# Antibody replacements against the wheat Bowman-Birk type trypsin inhibitor

Target, the Bowman-Birk type trypsin inhibitor of Triticum aestivum: EEAMPSAWPCCDECGTCTRMIPPRCTCMDVSPSGCHPACKNCVQTTLGGRDVFWCMLRIENFCKRRCTPAR

Starting antibody Fv, numbered sequentially along each chain: VH: EVQLVQSGAEVKKPGSSVKVSCKASGYTFSDHNISWVRQAPGQGLEWMGVILLRYDITNYAQKFQGRVTITADESTSTAYMELSSLRSEDTAVYYCARAFPGKTIEIAYWGQGTLVTVSS VL: NFMLTQPHSVSESPGKTVTISCTRSSGSIGDSQYQWYQQRPGSAPTTVIYEDDKRPSGVPDRFSGSIDSSSNSASLTISGLKTEDEADYYCQSLDDFLMTVVFGGGTKLTVL

Predicted starting complex, target first:
């Protein structure tokens, strides 16, 4: 069970962020089972032979906090 | 001290395959992604692909799709890059490279490089 | 799906300032972040600038990075040039939606 819950947005594998305040960032988190329900552009794609879901958006504060706790 | 130590130089014949290893130390292996980058003699840097260790998922540059396989063994903290159907233009130094903390593919640390020479 | 274009070579005298450009072929320069790598002959690359303008520990402050929206480019500026700065320099960015890395073609800096 993954901890967190969290409020979304959150991101463990941050992409790039704009220089604006607040920054708008992409997130490279992938999932075999789907995106968070709030994601407005959840794309199914194949990476390395595996089908995954990816939230293909640039969102304010996407990388402000992680989805899983740092240990 | 983060270290990425790669396997030694190899000489290969056209049509064969090569598998280069990259042993990581000084950090928790699964916390950071590994890219592979090559450099042909006198040429620039060319990204080959990445493994996202959190997800055990790879993504490859289109040029190498179908010929490259990037894998990792978490128990030995070692990443691998295998390139098949070698040709003379695959002669290059191959680097493994580790991302910055919390970043997918922005490179912070580089291995020492492995020269692969493809000649008949 | 974009390219990063760098001049093939630049040269300048010790003590002077040089700027190496990195022009993005499509999309806005501000849609991503840019890194710069130094590669001395015979050595692996090392990072001198990340996230557009930040220096890793140990990189002197005479190395600086910047972004220019009007020319759609990133730049590496090296002031107070020293002979040990003679190296190849590569810019790099991320194509976020392909999850791929894009390198510039590299610039050979000669310090004469």
């Amino acid at each position: 069970e993954e901890a967190m819950p969290s409020a979304w947005p959150c991101c463990d594998e941050c992409g790039t962020c704009t220089r604006m305040i607040p920054p708008r960032c992409t997130c490279m988190d992938v999932s075999p089972s789907g995106c968070h329900p709030a994601c407005k552009n959840c794309v199914q794609t194949t990476l390395g032979g595996r089908d995954v879901f990816w939230c293909m958006l640039r969102i304010e504060n996407f990388c402000k906090r992680r989805c899983t706790p740092a240990r | 001290e983060v270290q990425l130590v790669q396997s030694g130089a190899e000489v290969k014949k056209p049509g064969s395959s090569v598998k280069v290893s990259c042993k990581a130390s000084g950090y928790t292996f699964s916390d950071h992604n590994i890219s592979w980058v090559r450099q042909a003699p006198g040429q620039g840097l060319e990204w080959m692909g990445v493994i996202l260790l959190r997800y055990d998922i790879t993504n490859y540059a289109q040029k190498f799709q179908g010929r490259v396989t990037i894998t990792a063994d978490e128990s030995t903290s070692t990443a691998y890059m295998e390139l098949s159907s070698l040709r003379s233009e695959d002669t290059a130094v191959y680097y493994c490279a580790r991302a910055f903390p919390g970043k997918t593919i922005e490179i912070a640390y580089w291995g020492q490089g492995t020269l692969v020479t493809v000649s008949s | 799906n974009f390219m990063l274009t760098q001049p093939h070579s630049v040269s300048e005298s010790p003590g002077k300032t040089v700027t190496i450009s990195c022009t993005r072929s499509s999309g806005s320069i501000g849609d991503s972040q840019y890194q710069w790598y130094q590669q001395r002959p015979g050595s692996a690359p090392t990072t001198v600038i990340y996230e557009d303008d930040k220096r890793p520990s140990g990189v002197p402050d005479r190395f600086s990075g910047s972004i220019d929206s009007s020319s759609n480019s990133a730049s590496l500026t090296i002031s107070g040039l020293k002979t040990e700065d003679e190296a190849d320099y590569y810019c790099q960015s991320l194509d976020d939606f392909l999850m791929t890395v894009v390198f510039g073609g590299g610039t050979k800096l000669t310090v004469l």

All structures and binding outcomes here are computed predictions, not measurements.

## The light-chain loops

How is the predicted favourability of binding affected by replacing light-chain glutamate 51 with tryptophan and aspartate 96 with arginine? It is essentially unaffected, so the starting design remains the baseline, the best so far. Arg96 gives up hydrogen bonds to target Thr16 and Thr26 and puts a positive charge beside target Arg58, formerly a salt-bridge partner. Trp51 gains packing against target Cys14 and Cys17, which may compensate.

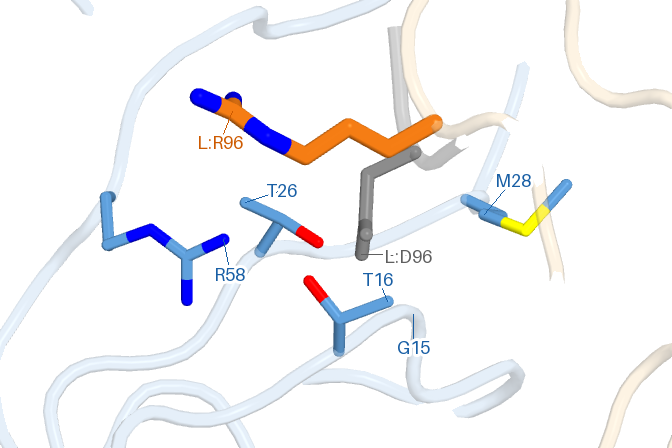
Light-chain aspartate 96 to arginine near target Thr16, Thr26 and Arg58, with the old side chain gray, the new orange and target residues blue. The close-ups each come from a single predicted structure, whose polar contacts are dashed; the text follows the consensus of the predictions, so the two can differ.

Does changing light-chain aspartate 31 to glutamate and aspartate 96 to leucine tighten predicted binding? No, it becomes far looser. No reliable complex emerges to explain why, though leucine cannot reproduce Asp96's polar side-chain bonds.

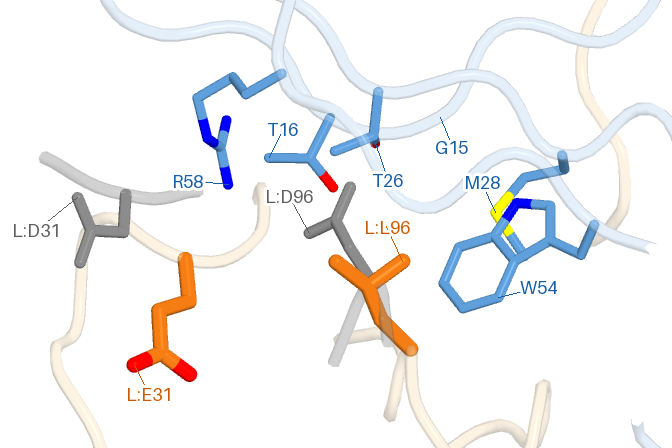
Light-chain aspartate 96 to leucine and aspartate 31 to glutamate, with target Thr16, Thr26 and Arg58.

What happens to predicted affinity with heavy-chain threonine 58 to isoleucine and light-chain methionine 99 to tyrosine? It falls. Ile58 preserves the backbone bond to target Gly48, and Tyr99 adds contacts with target Met28 and Val30. However, heavy-chain hydrogen bonds to the backbone of target Glu13 and Gly15 disappear, perhaps because the rigid ring shifts the fit.

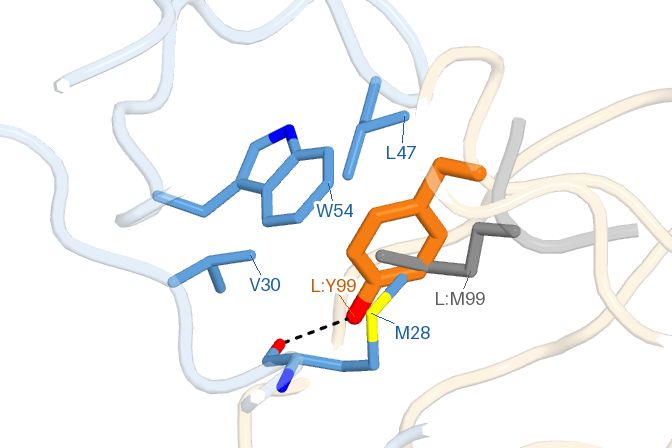
Light-chain methionine 99 to tyrosine, with target Met28, Val30, Leu47 and Trp54.

## The second heavy-chain loop

Do heavy-chain arginine 54 to serine and light-chain glutamate 51 to tryptophan favour binding or disfavour it? They are predicted to disfavour it strongly, and the antibody cannot be placed with confidence. Losing Arg54's salt bridge to target Glu13 may contribute.

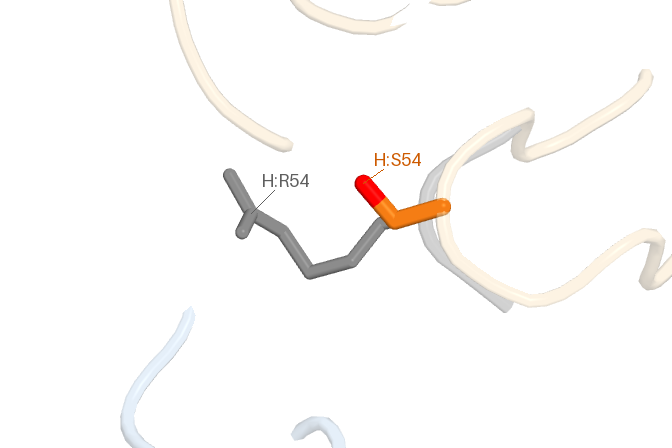
Heavy-chain arginine 54 to serine, with the old binder overlaid on the new pose.

Would one anticipate poorer predicted binding from heavy-chain arginine 54 to asparagine and lysine 103 to arginine? Yes, weaker binding is predicted. Neutral Asn54 offers target Glu13 a hydrogen bond in place of a salt bridge, probably a poorer match for this acidic patch. Arg103 keeps lysine's bond to the backbone of target Gly15.

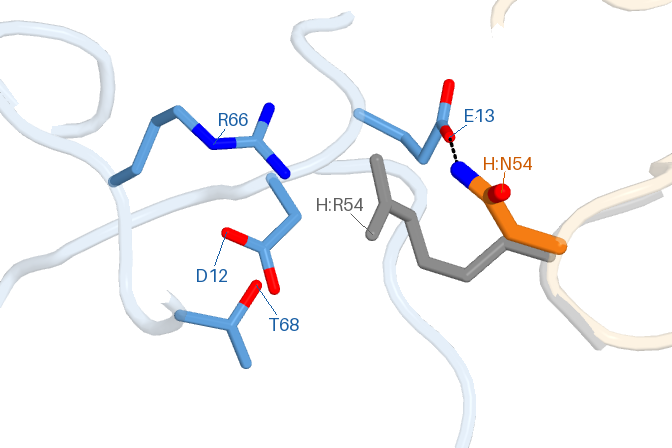
Heavy-chain arginine 54 to asparagine, with target Asp12 and Glu13.

Would heavy-chain isoleucine 57 to asparagine and asparagine 59 to phenylalanine make binding weaker or stronger? Much weaker, the prediction says. Both original residues rest against target Leu47, and Ile57 also against target Arg50. Polarity at 57 or bulk at 59 could spoil that fit, but the modelled complex is too uncertain to tell.

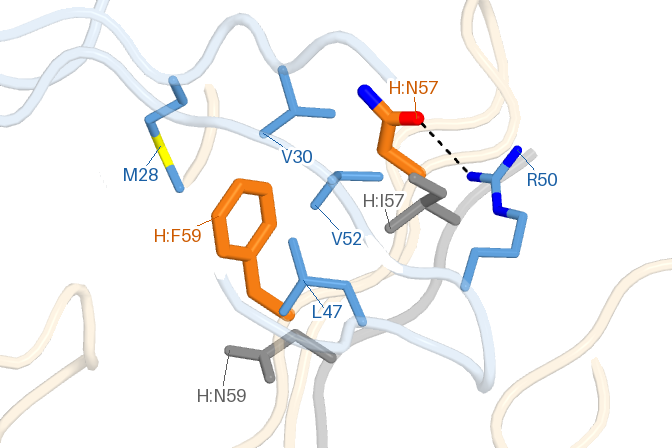
Heavy-chain isoleucine 57 to asparagine and asparagine 59 to phenylalanine, with target Leu47 and Arg50.

## The third loops around target Met28

How does the predicted favourability of binding respond to heavy-chain threonine 104 to alanine and light-chain methionine 99 to isoleucine? It goes up, and both replacements enter the baseline. Ala104 loses threonine's side-chain hydrogen bonds but keeps the backbone bond to target Cys14 and lies against target Glu13 and Met28. Ile99 touches the same residues as methionine. Heavy-chain Ile105 now also meets target Met28, suggesting a snugger fit, though neither replacement can be credited alone.

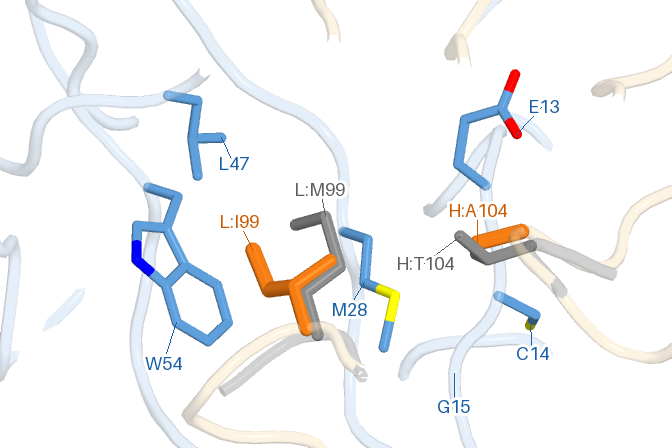
Heavy-chain threonine 104 to alanine and light-chain methionine 99 to isoleucine, with target Glu13, Cys14 and Met28.

Does a variant with heavy-chain alanine 104 to threonine and light-chain glycine 30 to aspartate bind more tightly than this baseline? No, it is predicted to bind less tightly. Asp30 gains a salt bridge to target Arg19, but Thr104 loses alanine's packing against target Glu13, and heavy-chain Ile105 leaves target Met28. The smaller residue may suit position 104 better.

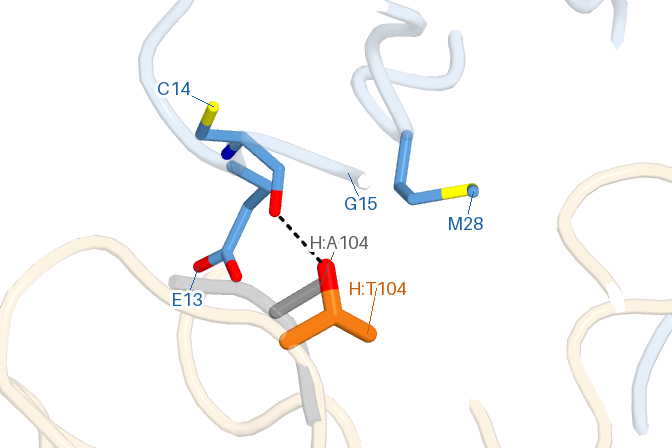
Heavy-chain alanine 104 to threonine, with target Glu13, Cys14 and Met28.

How does predicted affinity change with light-chain phenylalanine 97 to proline and isoleucine 99 to methionine? It rises, and the baseline now carries heavy-chain Ala104 with light-chain Pro97 and the original Met99. The contacts do not explain the gain: Met99 keeps the same partners, while Pro97 gives up target Thr26 and Met56 and only grazes Trp54. Proline may steady the loop.

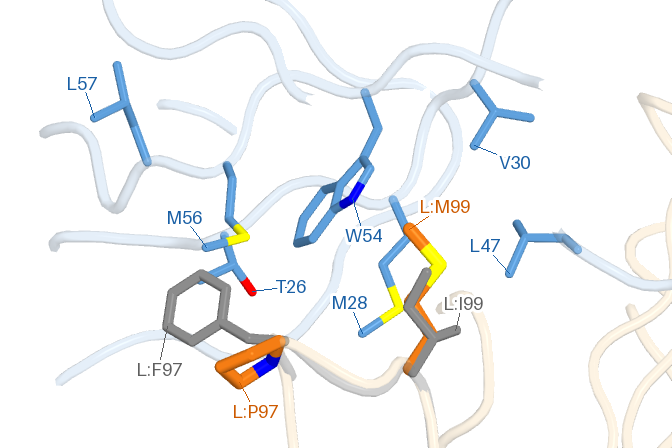
Light-chain phenylalanine 97 to proline and isoleucine 99 to methionine, with target Met28, Trp54 and Met56.

## The flanks near target Asp29 and Cys17

Do heavy-chain tyrosine 55 to phenylalanine and lysine 103 to arginine favour or disfavour predicted binding? Neither, it seems, and the baseline stands. Phe55 loses the hydrogen bond to target Asp29 but retains the ring's packing, while Arg103 adds contact with target Cys14. The hydroxyl may be dispensable, or its loss offset.

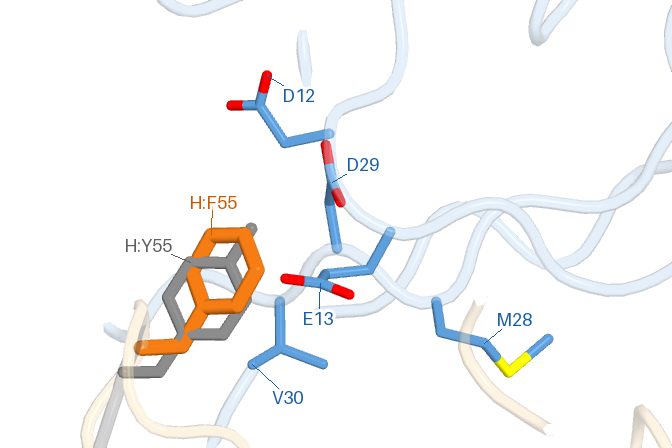
Heavy-chain tyrosine 55 to phenylalanine, with target Glu13, Asp29 and Val30.

Is weaker binding expected from heavy-chain isoleucine 57 to valine and light-chain glutamine 33 to glutamate? No, comparable binding is expected, and neither is kept. The shorter Val57 still reaches target Leu47, though not Arg50. Glu33, shaped much like glutamine, preserves the contacts with target Thr16 and Cys17.

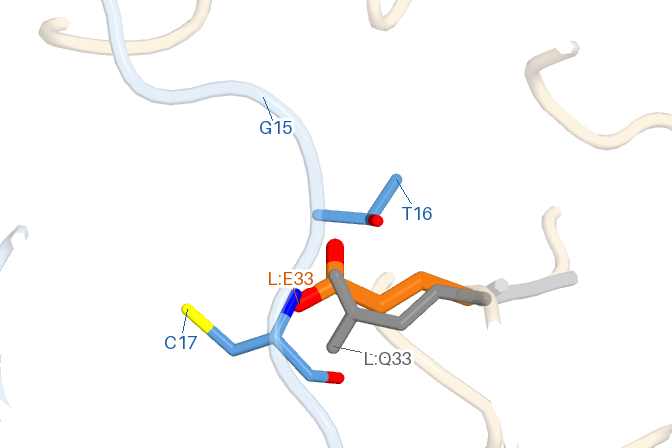
Light-chain glutamine 33 to glutamate, with target Thr16 and Cys17.

Would light-chain glycine 30 to aspartate and glutamine 33 to glutamate weaken or strengthen predicted binding? Probably neither, so the baseline is unchanged. Glu33 again behaves like glutamine, and in this round Asp30 merely brushes target Thr18, forming no salt bridge.

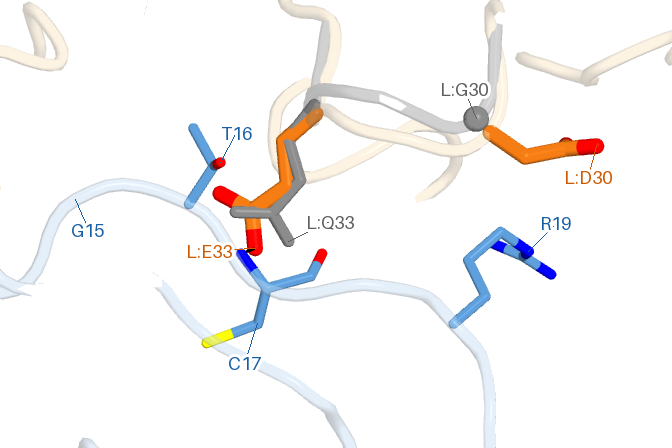
Light-chain glycine 30 to aspartate and glutamine 33 to glutamate, with target Thr16, Cys17 and Arg19.

## Along the target loop from Asp12 to Arg19

How is the computed favourability of binding affected by heavy-chain arginine 54 to glutamate and glycine 102 to isoleucine? It drops sharply, and the antibody sits differently. Glu54 leaves target Asp12 and Glu13, plausibly through charge repulsion. Ile102 adds bulk where glycine bonded to the backbone of target Cys14, and pairs with target Thr16 instead.

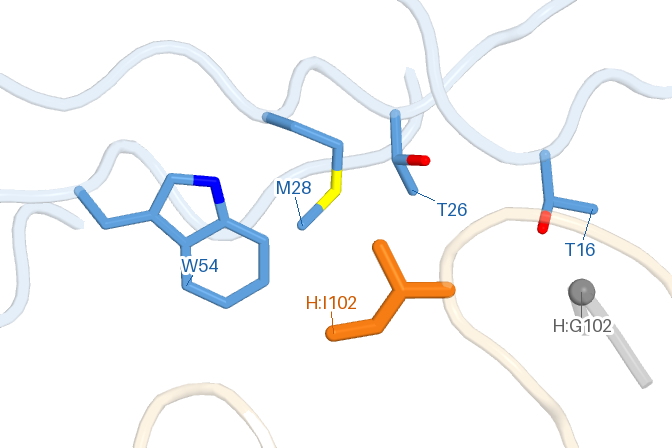
Heavy-chain glycine 102 to isoleucine near target Thr16, Thr26, Met28 and Trp54, with the old binder overlaid on the new pose.

Does changing light-chain serine 32 to threonine and leucine 94 to histidine give tighter binding? No, far looser binding is predicted. Thr32 now packs against target Thr16, and His94 adds target Gly15 to leucine's contact with Thr16. These local gains do not explain the drop, but heavy-chain Arg54 loses target Asp12 and Glu13, hinting at a wider disturbance.

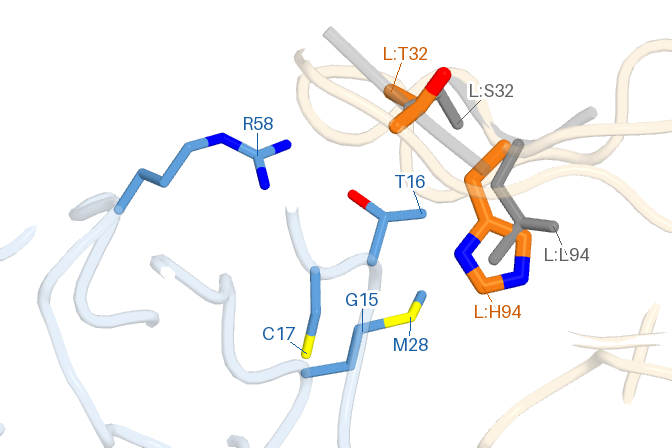
Light-chain serine 32 to threonine and leucine 94 to histidine, with target Gly15 and Thr16.

What do light-chain aspartate 52 to tyrosine and aspartate 96 to tyrosine do to predicted affinity? It falls steeply. No dependable structure results, but neutral rings cannot maintain the aspartates' respective salt bridges to target Arg19 and Arg58.

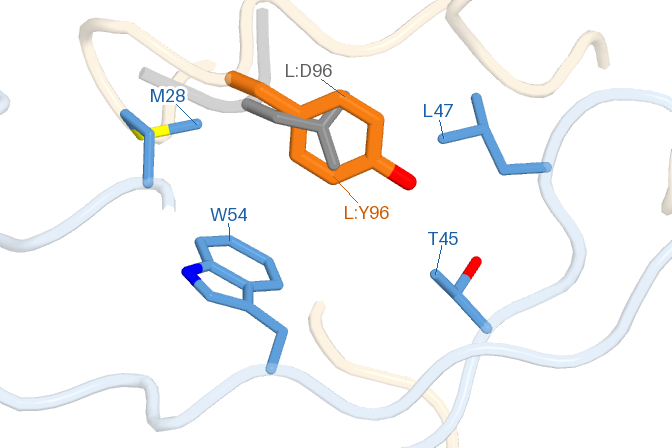
Light-chain aspartate 96 to tyrosine near target Met28, Leu47 and Trp54, with the old binder overlaid on the new pose.

Do light-chain glutamine 33 to glutamate and methionine 99 to tyrosine favour modelled binding or disfavour it? They disfavour it. Glu33 keeps its contacts, while Tyr99 bonds to the backbone of target Met28 but loses Trp54. Both rounds with Tyr99 fare worse, suggesting that this hydrophobic patch prefers an aliphatic side chain.

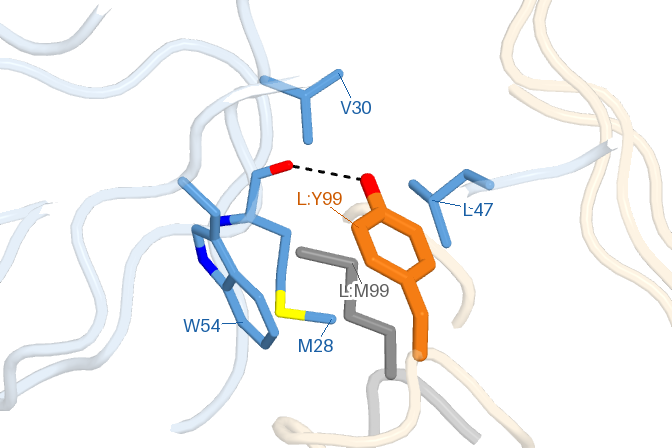
Light-chain methionine 99 to tyrosine, with target Met28, Leu47 and Trp54.

Would one anticipate poorer modelled binding from heavy-chain asparagine 33 to tyrosine and light-chain aspartate 96 to glutamine? Yes, much weaker binding is predicted. Tyr33 touches target Glu13 without asparagine's hydrogen bond. Gln96 still bonds to target Thr26 but loses Thr16 and the Arg58 salt bridge. Either polar loss could be costly.

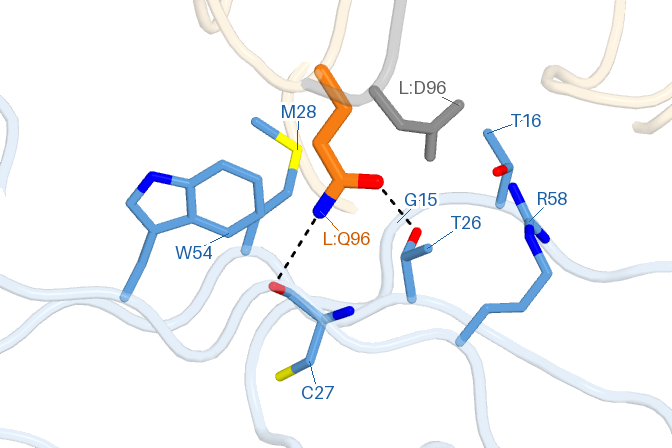
Light-chain aspartate 96 to glutamine, with target Thr16, Thr26 and Arg58.

Would heavy-chain arginine 54 to asparagine and aspartate 56 to glutamine make predicted binding weaker or stronger? Weaker, most likely. Gln56 retains its backbone bond to target Arg50. Asn54 loses target Asp12 and Thr68 and again reduces the Glu13 salt bridge to a hydrogen bond, suggesting that positive charge matters here.

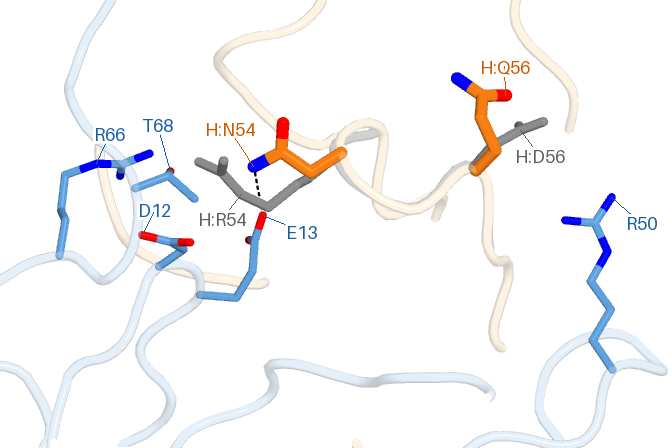
Heavy-chain arginine 54 to asparagine and aspartate 56 to glutamine, with target Asp12, Glu13 and Arg50.

How is the predicted favourability of binding affected by heavy-chain asparagine 33 to arginine and light-chain glycine 30 to aspartate? It goes up, and both are kept. Where asparagine offered a hydrogen bond, Arg33 forms a salt bridge with target Glu13 and also reaches the backbone of target Met28. Heavy-chain Arg54 shifts its salt bridge to target Asp12, and Asp30 pairs with target Arg19. Better charge matching probably helps, though the two replacements' shares cannot be separated.

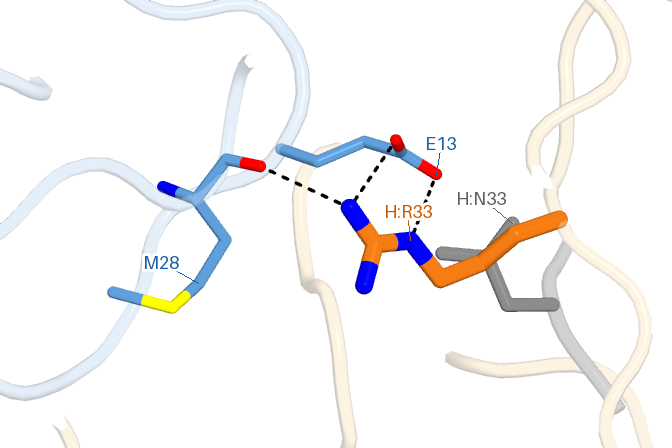
Heavy-chain asparagine 33 to arginine, with target Glu13 and Met28.

## The whole interface

The best design carries heavy-chain Arg33 and Ala104 with light-chain Asp30 and Pro97. It is predicted to bind far better than the start, through a confidently modelled interface.

Its sequence: VH: EVQLVQSGAEVKKPGSSVKVSCKASGYTFSDHRISWVRQAPGQGLEWMGVILLRYDITNYAQKFQGRVTITADESTSTAYMELSSLRSEDTAVYYCARAFPGKAIEIAYWGQGTLVTVSS VL: NFMLTQPHSVSESPGKTVTISCTRSSGSIDDSQYQWYQQRPGSAPTTVIYEDDKRPSGVPDRFSGSIDSSSNSASLTISGLKTEDEADYYCQSLDDPLMTVVFGGGTKLTVL

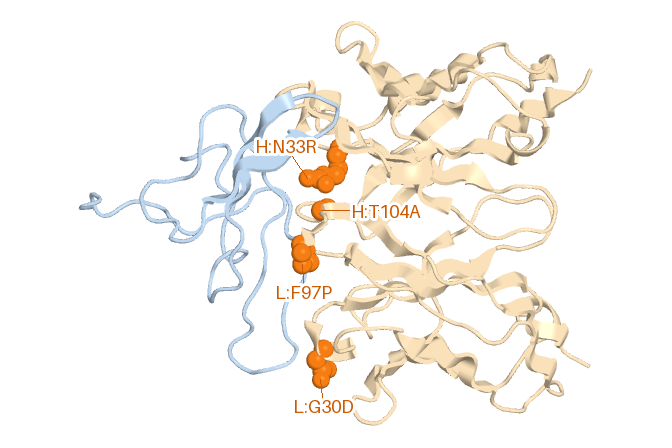
The final complex, with the target pale blue, the binder pale orange and side chains that differ from the start as orange spheres.

The predictions favour a binder that matches the target's charges. Heavy-chain arginines at 33 and 54 meet target Glu13 and Asp12, while light-chain aspartates at 30 and 52 meet target Arg19. Light-chain Asp96 links target Thr16, Thr26 and Arg58.

Around target Met28, Val30, Leu47 and Trp54, they favour aliphatic side chains: isoleucine or valine at heavy-chain 57, leucine at light-chain 94, and methionine or isoleucine at light-chain 99, with proline nearby at 97. Small residues at heavy-chain 102 and 104 appear to suit backbone pairing with target Cys14.

Because replacements come in pairs, the warnings are inferences. Avoid removing the positive charge at heavy-chain 54, and avoid replacing light-chain Asp96, a loss tolerated only with arginine there and tryptophan at light-chain 51. Be wary of polarity at heavy-chain 57, bulk at heavy-chain 59 or 102, and aromatic rings at light-chain 94 or 99.